The target was UDP-4-amino-4,6-dideoxy-N-acetyl-beta-L-altrosamine N-acetyltransferase from an unclassified Sulfurimonas, or possibly one domain of it: MTNIKLLNFTELSYELTLMVLSWRNHEKVRKYMLSQDEISLKNHLDFIEYLKTTKEKLYFLVEQNDDFIGVIDFYNFKNSSCEFGLYANPEIKLAGIGKILIESSIEYAFDILKLSSLKLEVFADNEKALGLYKSFNFKEYAQKKIDEKTLILMELNNKEKRNEDS

The starting design was an 87-residue minibinder: MSTEELLALFALKTDNGEEYSPILRRYLRGLSREDVRRIRRRVRRRAAAIIREAEEENGDDPDEIAYEAFKRIHKLIRRTIAEFRRR

Co-folded model of the target and the binder:
């Protein structure tokens, strides 16, 4: 059995706070973010202070078997659904990190938060992530154009919760 | 946070029962206390220079100095451990 722990950003030590910022700013991670600019440590710390007072966002460092493997986050909560994002630790070579992060996101959203659906946005040219989301049965429901890039919007419904909130 | 506090946070500081940084646990797995001590000495010799370089590059911005030093020192730690394991 895999031992997965979720460590809330609001409870991270200073060292772990710097670590997740270094991942977010890593070229391999940054290129697939809506904002590709580097985030300053000041802005990162301000964001964590904001997380301490909001109910609108949840950010977790993910630990698997004493390895820090990535970040998952949840936002835009409404109608028994939310959106999520993730990024993998770019400094380690472990197979299947993306799969584990997606699984952890689905489990938290459906089993802990008891949501009816989980949504995401992914650039169409991020073919690895798009293929991985499809393998978890996420279905495209819309697209957006941002500048000259296409952003694909996908949704996974919780099969144990057939919610008729309409 | 001071330069010395930053070194304590990022250094392999515990031969005396203190816990290692959780970031370093995976990198230190299987190494003896003596190996860790040798790695710590090598890293520490370079760490002070790295902090001075970060200070020169970032002026009086303590957050940017800490962040830049963190990135370089952890890269140094990982590289040093990898070199040691190849022997």
């Amino acid at each position: 059995m895999t031992n997965i722990k979720l460590l809330n950003f609001t409870e991270l030590s200073y060292e772990l706070t710097l670590m997740v910022l270094s991942w977010r700013n890593h070229e391999k991670v940054r290129k697939y973010m809506l904002s590709q600019d580097e985030i300053s440590l000041k802005n990162h710390l301000d964001f964590i202070e904001y997380l301490k007072t909001t109910k609108e966002k949840l950010y977790f460092l993910v630990e698997q078997n004493d390895d820090f493997i990535g970040v998952i986050d949840f936002y835009n909560f409404k109608n028994s659904s939310c959106e999520f994002g993730l990024y993998a630790n770019p400094e380690i070579k472990l197979a299947g990190i993306g799969k584990i992060l997606i699984e952890s996101s689905i489990e938290y959203a459906f089993d802990i938060l008891k949501l009816s659906s989980l949504k995401l946005e992914v650039f169409a040219d991020n073919e690895k992530a798009l293929g991985l989301y499809k393998s978890f049965n996420f279905k495209e429901y819309a697209q957006k154009k941002i500048d000259e890039k296409t952003l694909i919007l996908m949704e996974l419904n919780n099969k144990e919760k057939r919610n008729e909130d309409s | 946070m001071s330069t010395e506090e930053l070194l304590a946070l990022f250094a392999l500081k515990t031969d005396n029962g203190e816990e290692y940084s959780p970031i370093l646990r995976r990198y230190l797995r299987g190494l003896s206390r003596e190996d860790v001590r040798r790695i710590r000495r090598r890293v520490r010799r370079r760490a002070a220079a790295i902090i001075r370089e970060a200070e020169e590059e970032n002026g009086d911005d303590p957050d940017e100095i800490a962040y830049e030093a963190f990135k370089r020192i952890h890269k140094l730690i990982r590289r040093t451990i990898a070199e040691f394991r190849r022997r």

The site on the target comprised a helical surface bearing Y14, E15, L16, L18, M19, L21, S22 and N25, with L41 and L45 alongside, and a region of strands and loops holding F68 and the acidic E63, D66, D67 and E91. The binder faced it mainly with helices 2 and 4. All structures and outcomes here were computed, not measured in an experiment. Each design was made from the best one so far, called the parent, and compared with it.

The first design carried R45K in binder helix 3 and outperformed the starting sequence in silico. Neither arginine nor lysine made a lasting contact with the target, and the positive charge was unchanged, so the interface offered no explanation. This design became the parent.

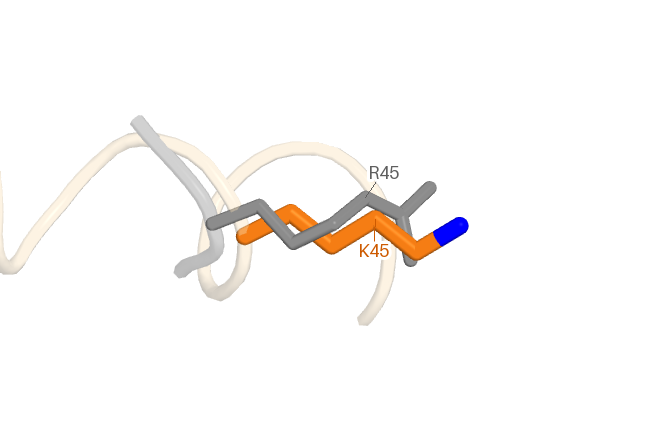
R45K, with no target residue near enough to draw; close-ups show the old side chain in gray, the new in orange and target residues in blue. Here and below, any dashes link polar atoms that lie close in one sampled model; the text counts only contacts that most of the models share.

P22T, at the start of helix 2, was expected to hurt considerably. Threonine lay against target F68 just as proline had, and binder L9 gained a contact with target E15, so lost contacts did not account for the result. Proline restricts the backbone and suits the first turn of a helix, and that rigidity may have been what mattered.

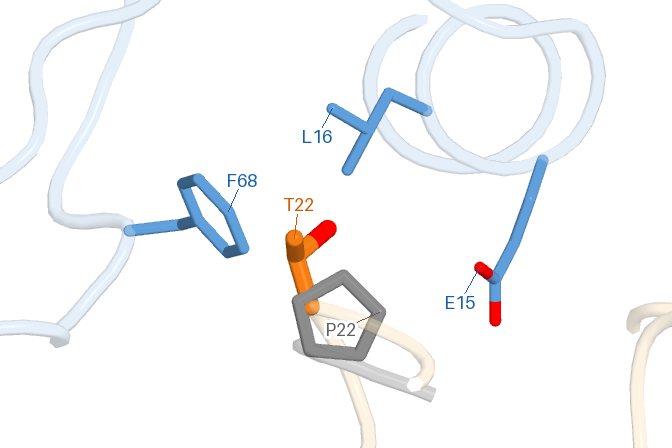
P22T with target E15, L16 and F68.

The next design combined A66D and F70K in helix 4 and underperformed badly in silico. In the parent, binder A66 rested on target Y14, and F70 covered target E15, L18 and M19. The variant could not be placed reliably on the target. Burying two charges against a largely nonpolar surface was probably costly, although the blame could not be divided between them.

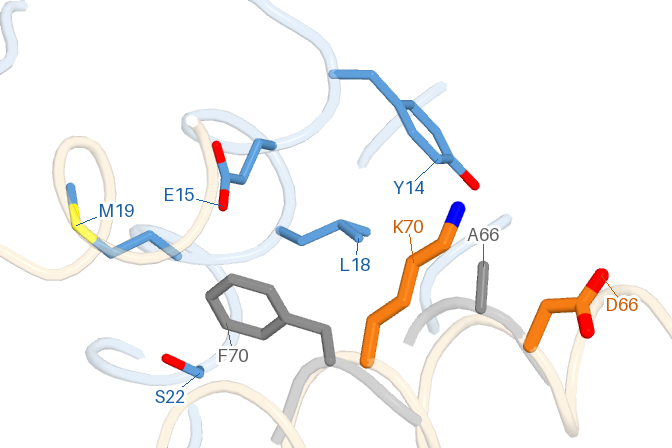
A66D and F70K, laid onto the parent's pose, with target Y14, E15, L18, M19 and S22.

K71E, also in helix 4, was expected to hurt. Lysine had only grazed target S22, whereas glutamate sat more closely against it, and binder R25 picked up a contact with target D66. The added contacts did not explain the decline. Reversing a positive charge may have been unfavorable on a binder facing such an acidic site.

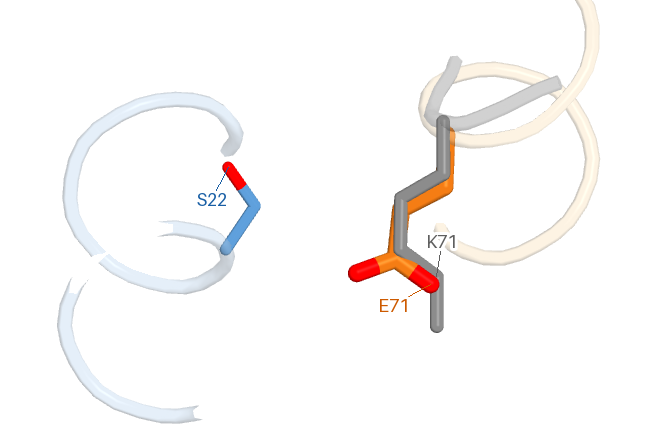
K71E beside target S22.

With R26E in helix 2, the design underperformed its parent in silico. Arginine had lain against target D67. Glutamate still touched that residue and also reached target I92, but it brought one negative charge close to another. Repulsion was the likely cost, a reminder that touching side chains need not suit each other.

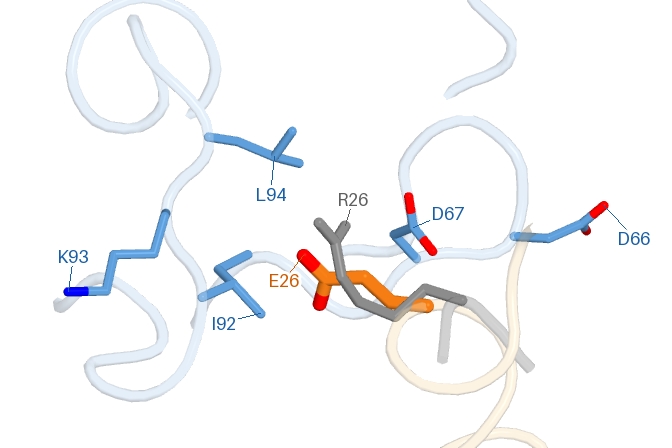
R26E with target D66, D67, I92, K93 and L94.

A large setback was predicted for F70H. Histidine kept the contacts with target L18 and M19 but lost the one with E15, while binder L9 and R25 gained contacts with target E15 and D66, respectively. The smaller, more polar ring was probably a poorer cover for leucine and methionine. That reading also fitted the earlier design with lysine here.

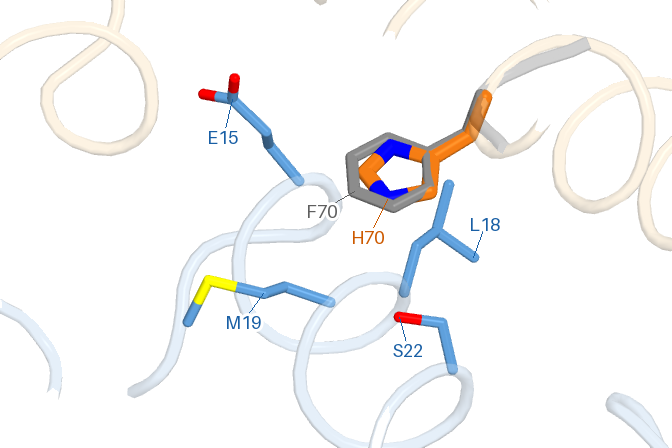
F70H with target E15, L18, M19 and S22.

Y67Q, in helix 4, underperformed by a wide margin in silico. The tyrosine had nestled among target L18, L21, S22 and L41, with hydrogen bonds to N25 and the backbone of S22. With glutamine, no dependable binding arrangement emerged. Glutamine can form hydrogen bonds but lacks a broad, rigid face, which suggested that the ring helped to seat the binder.

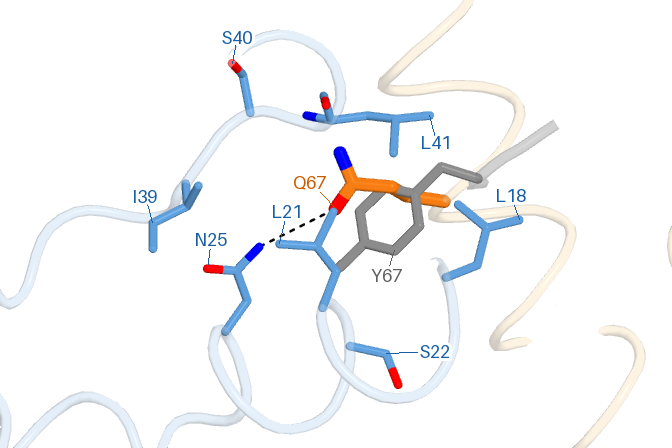
Y67Q with target residues including L18, L21, S22, N25 and L41.

Y27R, in helix 2, was expected to help. Tyrosine had merely brushed target E91, whereas arginine formed a salt bridge with it, pairing opposite charges. The long, positive side chain probably turned a marginal position into a useful one. The design, now carrying R45K and Y27R, became the parent.

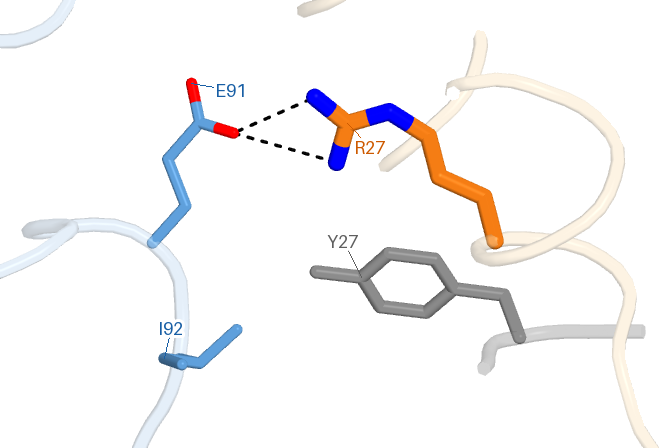
Y27R with target E91 and I92.

In the loop after helix 2, R29T underperformed severely in silico. Arginine had formed salt bridges with target D66 and D67, and the short, neutral threonine made no persistent contact. Binder R26 shifted toward D67, giving up its salt bridge to target E63 and its hydrogen bond to the D66 backbone, and binder P22 left target L16. R29 thus seemed to support its neighbors' contacts as well as its own.

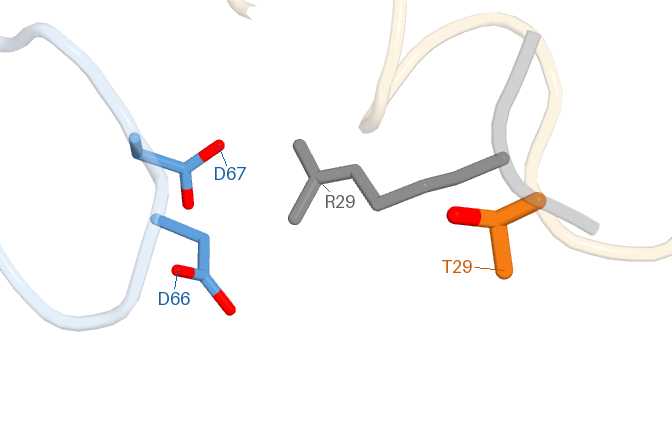
R29T with target D66 and D67.

Together, R26M and H74F were expected to hurt greatly. In this parent, R26 formed salt bridges with target E63 and D66, hydrogen-bonded to the D66 backbone and lay against F68. Methionine only touched target D67 and I92. In helix 4, position 74 exchanged a glancing contact with target E15 for one with E91. Binder P22 and I23 also lost target L16, and R25 lost its salt bridge to D66. Removing the charge at position 26 was a plausible cause, consistent with R26E, but H74F could have contributed.

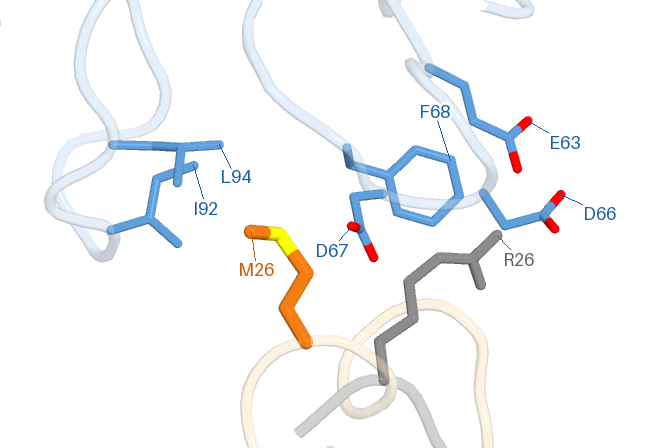
R26M with target E63, D66, D67, F68, I92 and L94.

Y67F underperformed the parent in silico. The ring stayed against target L18, L21 and S22, but without the hydroxyl it lost the hydrogen bond to N25, and the contact with L41 went too. Taken with Y67Q, this suggested two roles for the tyrosine: its ring supplied most of the fit, and its hydroxyl added a specific polar link.

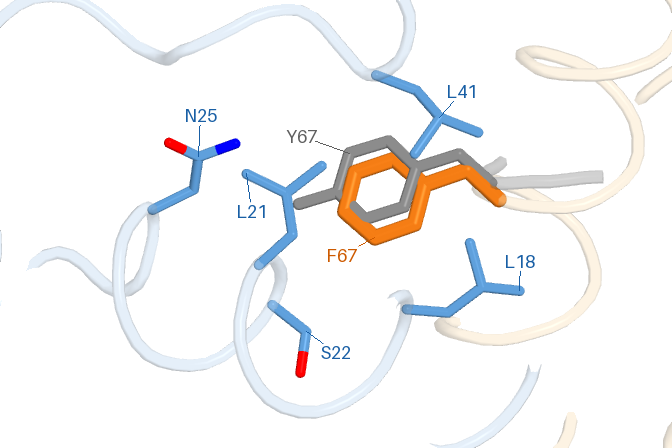
Y67F with target L18, L21, S22, N25 and L41.

S21A, in the loop just before helix 2, was expected to do substantial harm. Serine had hydrogen-bonded to target E15, which alanine could only skim. Binder P22 and I23 both came away from target L16, and R26 traded its salt bridge with target E63 for one with D67. Although binder R27 gained a hydrogen bond to the backbone of target E91, the serine hydroxyl appeared important for positioning the start of the helix.

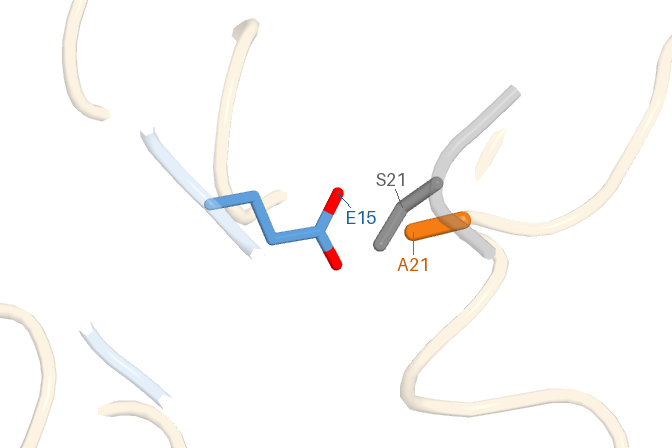
S21A beside target E15.

The design with D15E and K71L underperformed in silico. Binder position 15, in a loop, stayed clear of the target, and leucine at 71 grazed target S22 much as lysine had. Binder R26 again moved from target E63 to D67, and P22 lost target L16. As with K71E, losing the positive charge may have mattered, but the two substitutions were not separated.

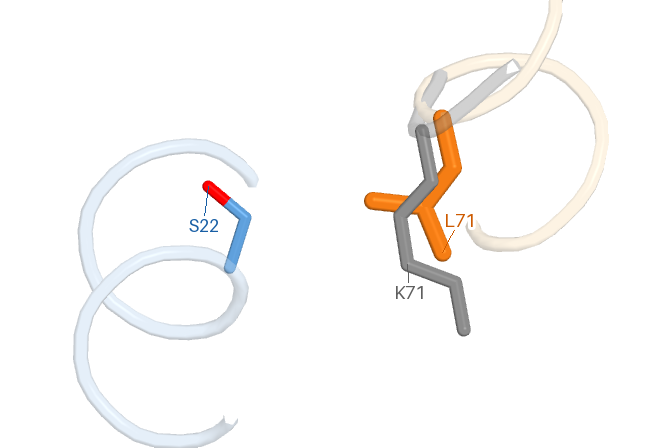
K71L beside target S22.

Y20K and A48I, made together, were expected to help. Neither position 20, in the loop before helix 2, nor position 48, in helix 3, held a contact with the target before or after. The only gain was binder F10 touching target E15. Extra positive charge or altered packing within the binder might have contributed, but the contacts did not settle it, and neither substitution could be credited alone. Both joined R45K and Y27R in the new parent.

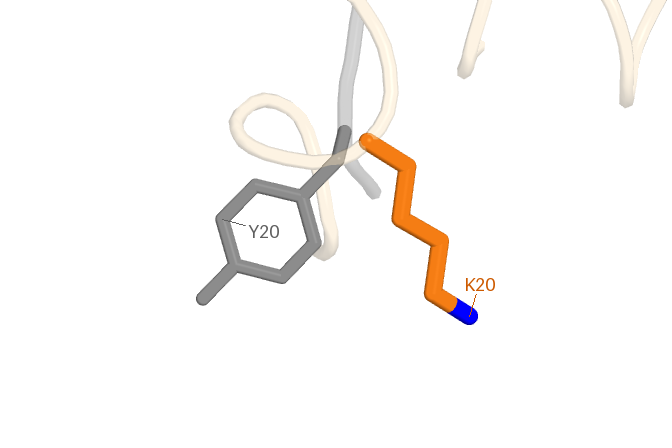
Y20K, with no target residue near enough to draw.

Pairing S2K with I23K gave a design that underperformed sharply in silico. Position 2, near the binder's N-terminus, made no lasting contact either way. In helix 2, I23 had fitted against target E15, L16 and M19, whereas lysine formed a salt bridge with E15 and touched F68. Binder S21 lost its hydrogen bond to E15, and P22 lost both L16 and F68. The new salt bridge and a few gains elsewhere probably could not replace this snug cluster, although a share for S2K was not excluded.

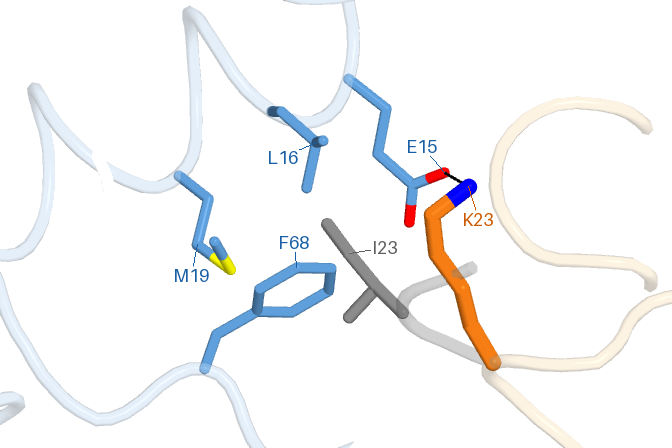
I23K with target E15, L16, M19 and F68.

P22R was expected to hurt. Proline had touched target L16 and F68; arginine kept F68, lost L16 and formed a salt bridge with target E63. Meanwhile, binder R26 and R29 both lost their salt bridges to target D66, and F10 left target E15. As with P22T, the compact, rigid proline seemed the better way to begin this helix.

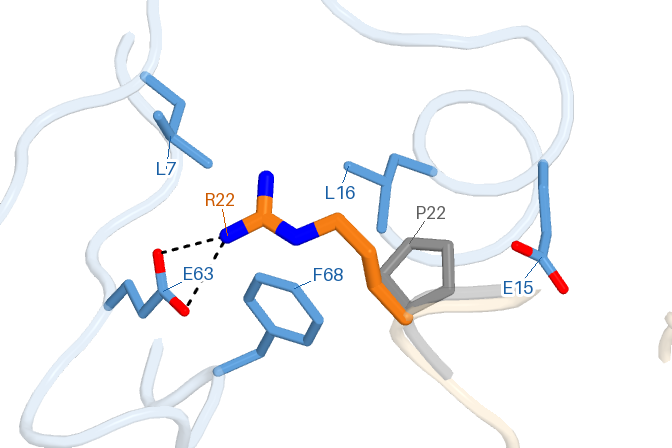
P22R with target L7, E15, L16, E63 and F68.

R29D underperformed its parent in silico. Arginine's salt bridges to target D66 and D67 disappeared, along with its hydrogen bond to the D66 backbone, and aspartate found no partner. Binder M1 gained a contact with target Y14, and E64 a hydrogen bond to the backbone of target L41. The penalty was milder than for R29T, though against a different parent. Both results pointed to the missing arginine contacts, with no need to invoke repulsion.

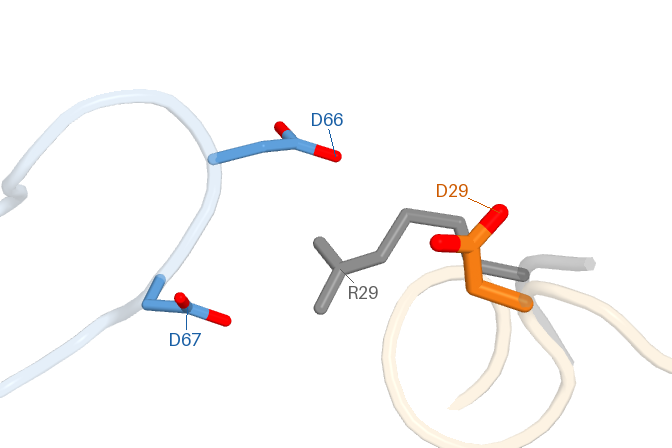
R29D with target D66 and D67.

The best design overall carried Y20K, Y27R, R45K and A48I. It far outperformed the starting design in silico, and its interface was predicted with confidence: MSTEELLALFALKTDNGEEKSPILRRRLRGLSREDVRRIRRRVRKRAIAIIREAEEENGDDPDEIAYEAFKRIHKLIRRTIAEFRRR

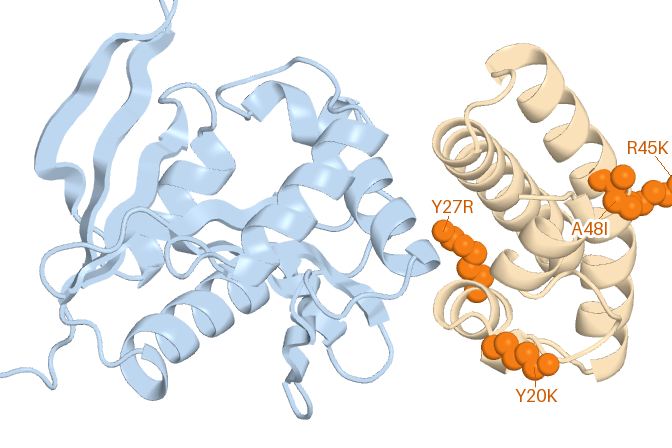
The final complex, with the target in pale blue, the binder in pale orange and side chains that differ from the start as orange spheres.

Against the target's helical surface, the predictions favored nonpolar coverage with well-placed hydroxyls. Binder position 67 called for tyrosine, with its ring among target L18, L21, S22 and L41 and its hydroxyl reaching N25. Position 70 favored phenylalanine over target L18 and M19. At the start of helix 2, the preferred arrangement was serine at 21 bonding to target E15, proline at 22 against L16 and F68 and, on less direct evidence, isoleucine at 23 against L16 and M19.

Against the acidic region, the predictions favored long, positive side chains: binder R26 for target E63 and D66, R27 for E91, and R29 for D66 and D67. Binder R25 and R78 added salt bridges but were never varied, and lysine was preferred at 71. Of the four retained substitutions, only Y27R touched the target directly. The changes to avoid were removing or reversing the positive charges at 26, 29 and 71, stripping the hydroxyls at 21 and 67, and putting polar or charged side chains into the nonpolar contacts, even where a new salt bridge could form.